Successive Replacements in a Nanobody Directed at a Bacterial Phosphoglucomutase

The target is phosphoglucomutase (alpha-D-glucose-1,6-bisphosphate-dependent) from a Parvimonas species, in a sequence that may be one domain of it: MMVVEMAAYYKKQGKSLLEVLNDIYEEFGYYNERQISLELEGIEGQQRIGRMMEDFRENPIEEMGDISLKEIIDFKDGYLDFPKQNCLKYYLNDGSWYALRPSGTEPKIKLYIYTIGKTEQESIDKLDLIEKVCREKMNNVK

The binder is a nanobody, and the starting design reads: QVQLVESGGGLVQPGRSLRLSCAASGYSVSKGPRAWYRQAPGKQRELVASIDSKGKTNYADSVKGRFTISRDNGKNTVYLQMNSLKPEDTAVYYCNVRFRGYWGQGTQVTVSS

Every structure and every binding effect described here is computed; none has been measured in a laboratory.

The first design carries p.Ser53Gly and p.Asn58Lys, both in CDR2, and is annotated as affinity-enhancing, a plain predicted gain. Ser53 hydrogen-bonds to Asn59 and to the backbone of Glu58 on the target; Gly53 gives up those side-chain contacts but forms a backbone-to-backbone hydrogen bond with Glu58. Residue 58, previously without a steady contact, now lightly touches target Glu62, where a positive charge plausibly suits the acid. The two effects cannot be separated. Both replacements are carried forward.

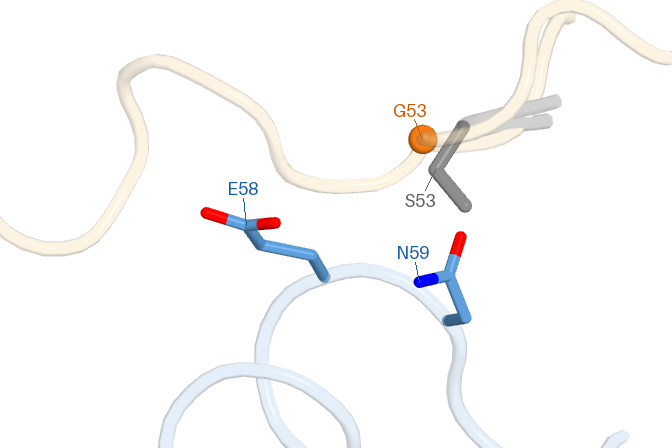
Close-up of p.Ser53Gly with target residues Glu58 and Asn59; the old side chain is gray, the new one orange and the target blue. Each close-up shows one of several predicted models, with close polar atoms joined by dashes; the text counts only contacts that most of the models share.

The next design adds p.Ser28Thr in CDR1, p.Asp52Asn in CDR2, and p.Phe99Tyr and p.Gly101Pro in CDR3. Introducing these four is predicted to raise binding to the target, again plainly. Phe99 already lies against Glu62, Leu69, Glu71 and Ile72; Tyr99 keeps that packing and the backbone hydrogen bond with Ile72, and adds a hydrogen bond to Glu62. An aromatic ring with a polar group probably suits this mixed surface. Thr28 loses the hydrogen bond that Ser28 makes to Asp77, while Asn52 and Pro101 gain only slight contacts. All four replacements join the working design, with no single one credited.

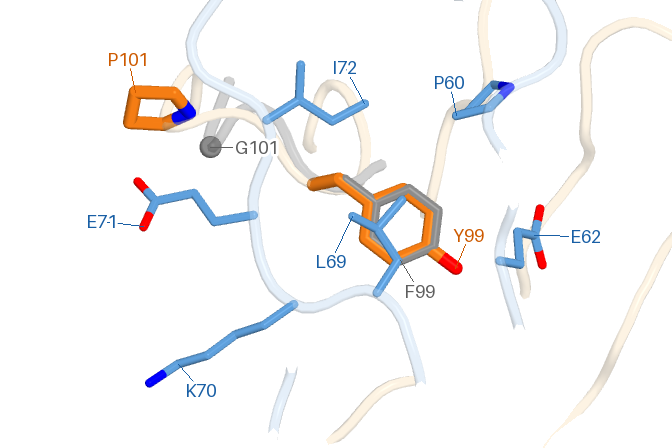
Close-up of p.Phe99Tyr and p.Gly101Pro with target residues Pro60, Glu62, Leu69, Lys70, Glu71 and Ile72.

It is p.Pro33Lys in CDR1 with p.Arg100Ala in CDR3 that is evaluated next, and the result is predicted to be a far looser binder than the working design, which stays unchanged. Pro33 rests on target Pro60, and Arg100 forms salt bridges with Asp74 and Asp77 while packing against Ile72. The model settles on no reliable placement for the variant, so its new contacts cannot be read. Alanine's lack of charge may leave the two aspartates unanswered.

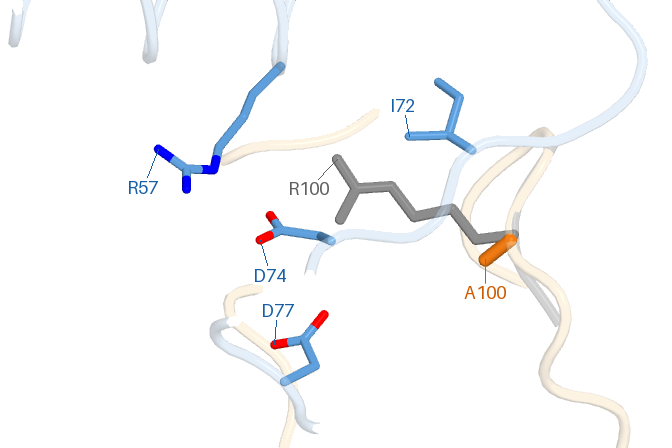
Close-up of p.Arg100Ala with target residues Arg57, Ile72, Asp74 and Asp77.

Following p.Lys58Arg in CDR2 and p.Tyr99Met in CDR3, the binder is predicted to bind the target far more weakly, and neither replacement is kept. Lys58 only brushes Glu62 and Glu63, and arginine preserves its charge. Tyr99 does much more, and methionine has neither its ring nor its hydroxyl, which may matter here. No dependable pose emerges to show what either new side chain does.

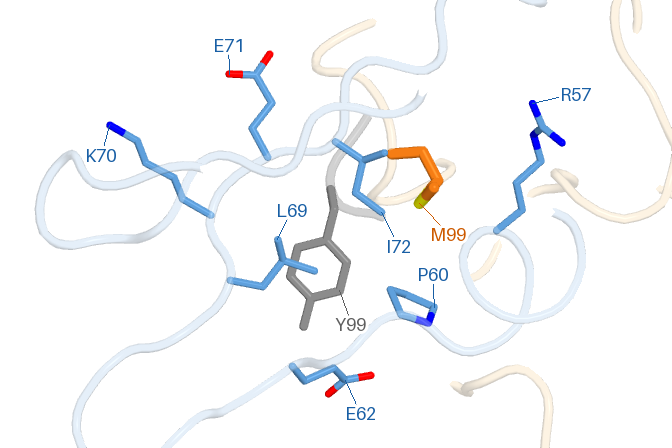
Close-up of p.Tyr99Met, laid onto the earlier design's pose, with target residues Arg57, Pro60, Glu62, Leu69, Lys70, Glu71 and Ile72.

With p.Val29Asp and p.Gly32His in CDR1, and p.Tyr99Ile and p.Tyr102His in CDR3, the predicted affinity for the target falls by a large margin, and the working design stands. Val29 packs on Arg57 and Glu58, whereas Asp29 sits near Glu58 with the same charge, a likely source of repulsion. Ile99 retains contact with Ile72 but loses the hydrogen bond to Glu62, and His102 loses the one that Tyr102 makes to Asp77. The pose shifts, and Arg100 lets go of Asp74. The separate costs remain unknown.

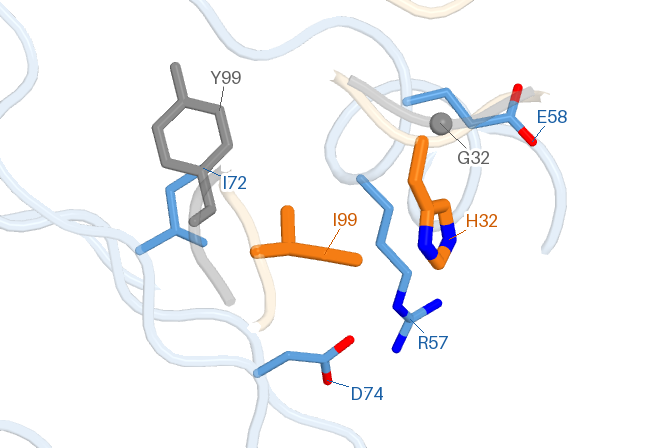
Close-up of p.Tyr99Ile and p.Gly32His, the old binder laid onto the new pose, with target residues Arg57, Glu58, Ile72 and Asp74.

Consider p.Tyr99Met together with p.Arg100Ser, both in CDR3. Relative to the working design, predicted affinity for the target is greatly lowered, and the pair is dropped. It removes the tyrosine that bonds to Glu62 and the arginine that pairs with Asp74 and Asp77. Serine is polar but uncharged, so it probably cannot replace that pairing. The variant's pose is too uncertain to show more.

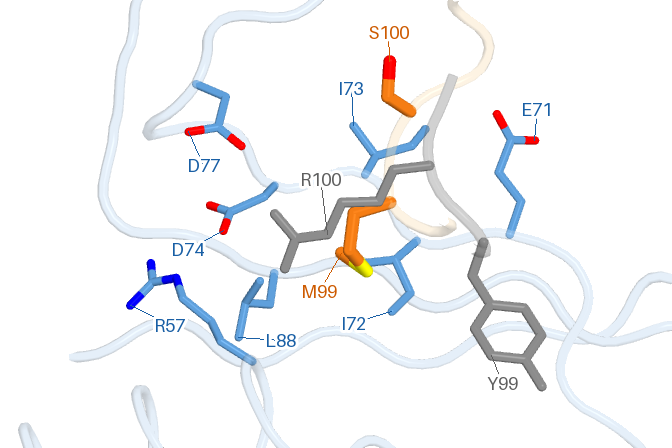
Close-up of p.Tyr99Met and p.Arg100Ser, laid onto the earlier design's pose, with target residues Arg57, Glu71, Ile72, Ile73, Asp74, Asp77 and Leu88.

The variant with p.Tyr99Arg and p.Arg100Lys, again in CDR3, is annotated as strongly affinity-lowering by prediction and is not carried forward. Lysine keeps the positive charge at position 100, so charge loss there cannot be the explanation. Arg99, however, replaces an aromatic ring that lies against Leu69 and Ile72 with a charged chain, perhaps a poor exchange on that partly greasy patch. Without a trustworthy pose, this remains a guess.

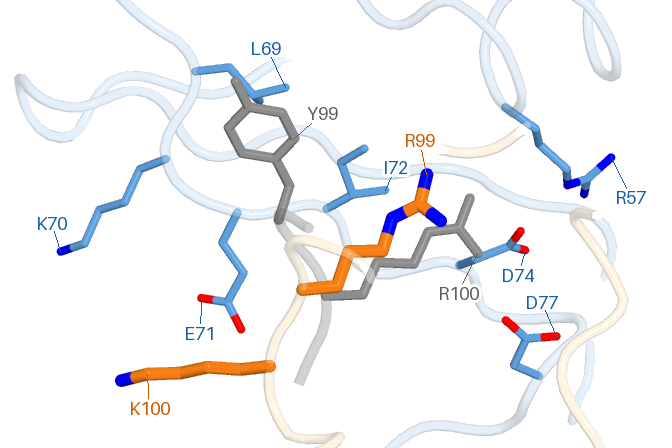
Close-up of p.Tyr99Arg and p.Arg100Lys, laid onto the earlier design's pose, with target residues Arg57, Leu69, Lys70, Glu71, Ile72, Asp74 and Asp77.

Introducing p.Pro33Glu in CDR1 and p.Arg100Leu in CDR3 is predicted to lower binding to the target severely, so the working design is retained. Leucine could still offer bulk near Ile72, but it has no charge for Asp74 and Asp77, which may be the main lack. Glu33 takes the place of the proline that rests on Pro60. The pose is again unresolved, and the two changes cannot be told apart.

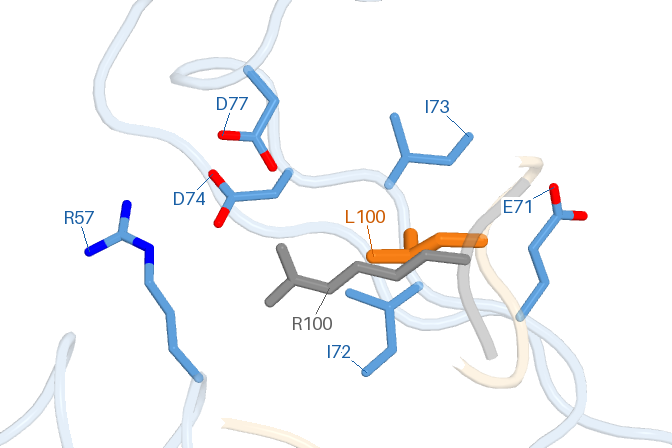
Close-up of p.Arg100Leu, laid onto the earlier design's pose, with target residues Arg57, Glu71, Ile72, Ile73, Asp74 and Asp77.

It is p.Lys31Val in CDR1 with p.Gly53His in CDR2 that comes next, and the binder is predicted to be far looser on the target than the working design, which remains in place. Val31 still packs on Glu58, as Lys31 does, though without a charge to offer the acid. His53 actually gains packing on Glu58 and Asn59 and a hydrogen bond to Asn59. Elsewhere, Val29 loses Arg57 and Arg100 loses its packing on Asp74. These contacts do not fully explain so large a drop.

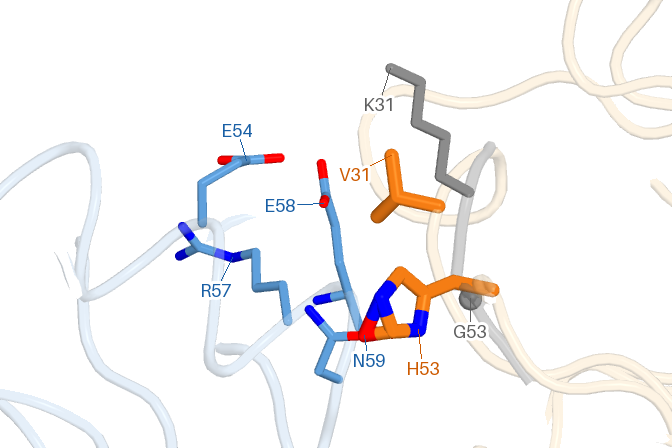
Close-up of p.Gly53His and p.Lys31Val with target residues Glu54, Arg57, Glu58 and Asn59.

Following p.Lys31Arg and p.Arg34Met, both in CDR1, the binder is predicted to bind the target far more strongly, and both replacements enter the working design. Lys31 packs on Glu58; Arg31 instead forms salt bridges with Asp74 and Asp77, although it also lies near the like-charged Arg57. Position 34 has no steady target contact before or after. The pose shifts, giving Asn52 a hydrogen bond to Asn59 and Lys54 a salt bridge with Asp55. The new charge pairing probably helps, but the share owed to Met34 is unknown.

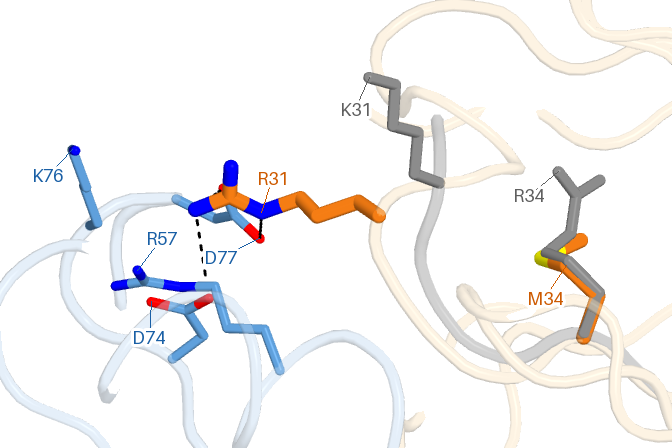
Close-up of p.Lys31Arg and p.Arg34Met, the old binder laid onto the new pose, with target residues Arg57, Asp74, Lys76 and Asp77.

With p.Ser30Asp in CDR1 and p.Asn52Ser in CDR2, predicted affinity for the target falls steeply, and neither is kept. Asp30 touches Glu58 as lightly as Ser30 does, but now brings a negative charge towards an acid, which is probably unfavorable. Ser52 loses the hydrogen bond that Asn52 makes to Asn59 and keeps only faint contacts. Either change could contribute.

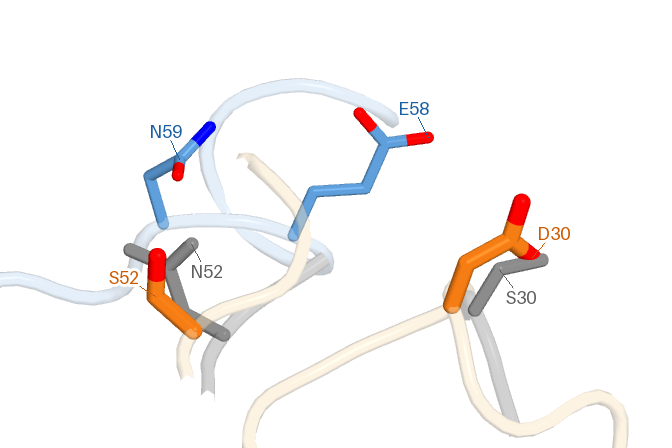
Close-up of p.Asn52Ser and p.Ser30Asp with target residues Glu58 and Asn59.

Consider p.Gly53Lys in CDR2 and p.Pro101Trp in CDR3. Relative to the working design, predicted affinity for the target is greatly lowered, and the pair is set aside. Gly53 holds a backbone hydrogen bond with Glu58, while Pro101 has no steady contact. Both new side chains are much larger, so crowding is possible, but no firm pose is available to confirm it.

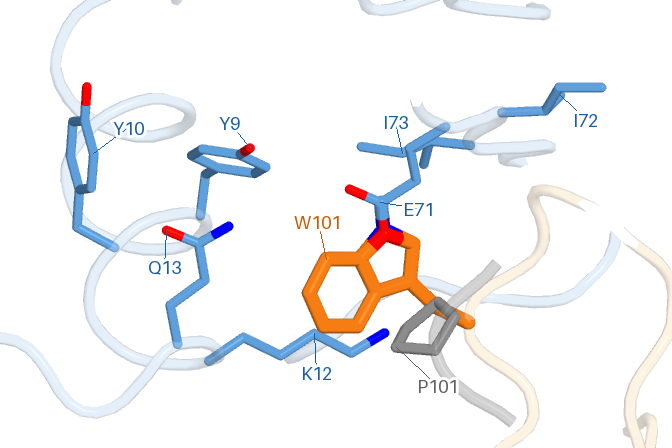
Close-up of p.Pro101Trp with target residues Tyr9, Tyr10, Lys12, Gln13, Glu71, Ile72 and Ile73.

The variant with p.Arg31Lys and p.Pro33Ile in CDR1, and p.Gly53Ser and p.Lys58Asp in CDR2, is annotated as affinity-lowering, a plain predicted loss, and the working design is unchanged. Lys31 returns to packing on Glu58 and forfeits the salt bridges with Asp74 and Asp77. Asp58 loses the salt bridge to Glu62, as expected when an acid faces an acid. Ile33 adds packing on Glu62, and Ser53 hydrogen-bonds to Asn59 and the backbone of Glu58, yet these gains do not compensate. Lys54 also loses Asp55 as the pose shifts.

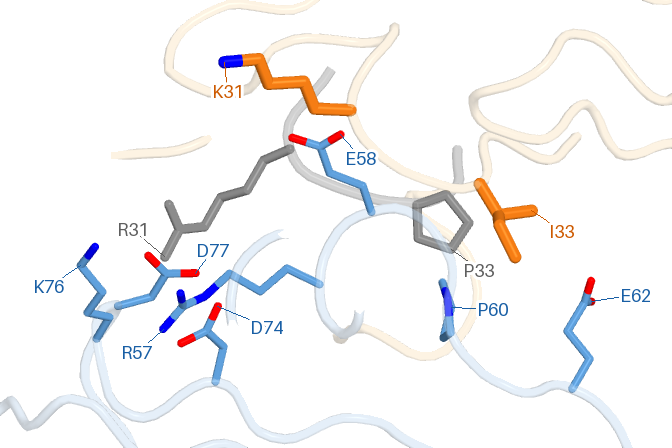
Close-up of p.Arg31Lys and p.Pro33Ile with target residues Arg57, Glu58, Pro60, Glu62, Asp74, Lys76 and Asp77.

Introducing p.Tyr27Arg and p.Ser30His in CDR1 is predicted to lower binding to the target markedly, and neither is adopted. Residue 27 has no steady contact in either version, and His30 loses Ser30's light touch on Glu58. The larger change is indirect: the pose shifts and Arg31 leaves Asp74 and Asp77 for Glu58. Losing those charge pairs may explain the drop, even though Arg100 regains Asp74; why the pose moves is not evident.

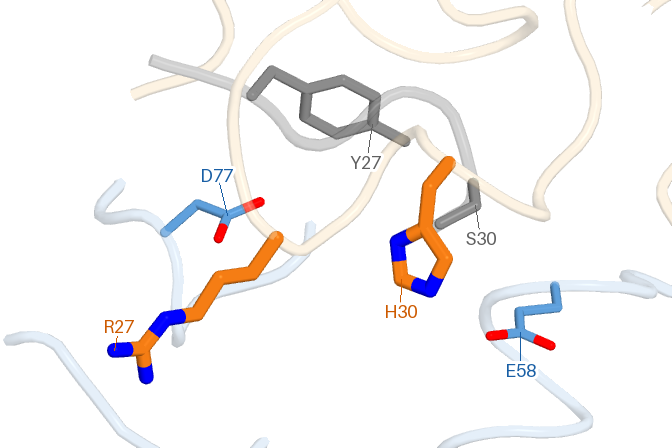
Close-up of p.Ser30His and p.Tyr27Arg with target residues Glu58 and Asp77.

It is p.Pro33Ala in CDR1, p.Lys54Gln and p.Lys58Arg in CDR2, and p.Pro101Leu in CDR3 that is now evaluated, and the binder is predicted to be far looser on the target than the working design, which is kept. Lys54 forms salt bridges with Asp55 and Glu58; glutamine is uncharged and cannot replace them, a likely part of the loss. Arg58 keeps its charge, and Pro101 has no steady contact to lose. The pose is unresolved, and the four effects stay entangled.

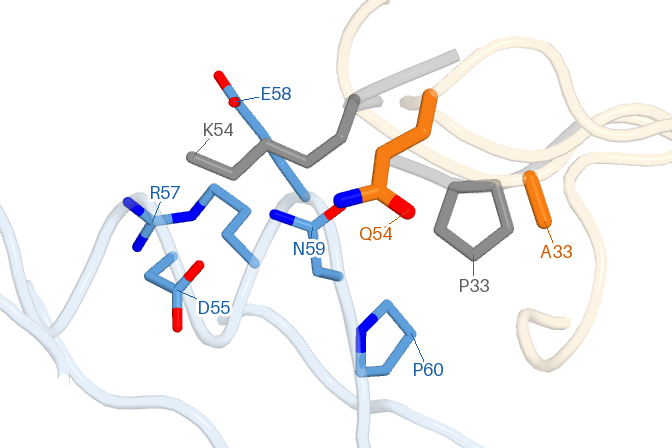
Close-up of p.Lys54Gln and p.Pro33Ala with target residues Asp55, Arg57, Glu58, Asn59 and Pro60.

The best design overall is therefore the one that gained p.Lys31Arg and p.Arg34Met on top of the six earlier accepted replacements, and its predicted binding is far stronger than that of the starting design: QVQLVESGGGLVQPGRSLRLSCAASGYTVSRGPMAWYRQAPGKQRELVASINGKGKTKYADSVKGRFTISRDNGKNTVYLQMNSLKPEDTAVYYCNVRYRPYWGQGTQVTVSS

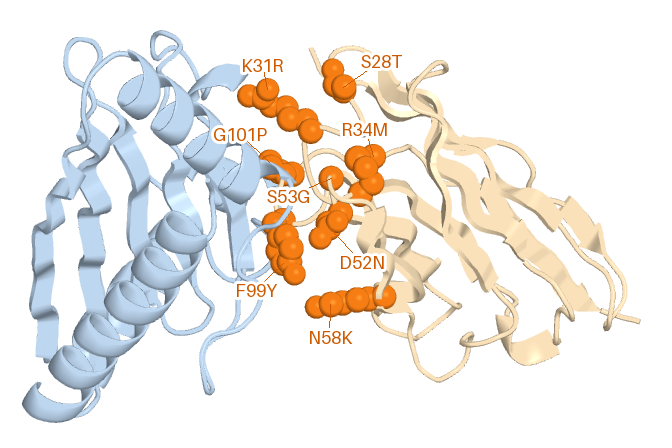
The whole final complex, with the target pale blue, the binder pale orange and the side chains that differ from the start shown as orange spheres.

This target presents a largely acidic surface, and the predictions favor a binder that meets it with positive charge. Arg31 and Arg100 serve Asp74 and Asp77, Lys54 serves Asp55 and Glu58, and Lys58 and Arg98 serve Glu62. At position 100, alanine, serine, leucine and even lysine all appear in much weaker designs, though never alone. Position 99 favors tyrosine, which combines packing on Leu69 and Ile72 with a hydrogen bond to Glu62; methionine, isoleucine and arginine all accompany large losses. In CDR2, Gly53 and Asn52 are the favored pair beside Glu58 and Asn59, and Pro33 is best left against Pro60, since none of its four substitutes appears in an improved design. The predictions advise against new acids near Glu58 and Glu62, and against giving up the charges at 31, 54 and 100. Because every design changes at least two residues, these remain preferences of position and chemistry, not proven effects of single replacements.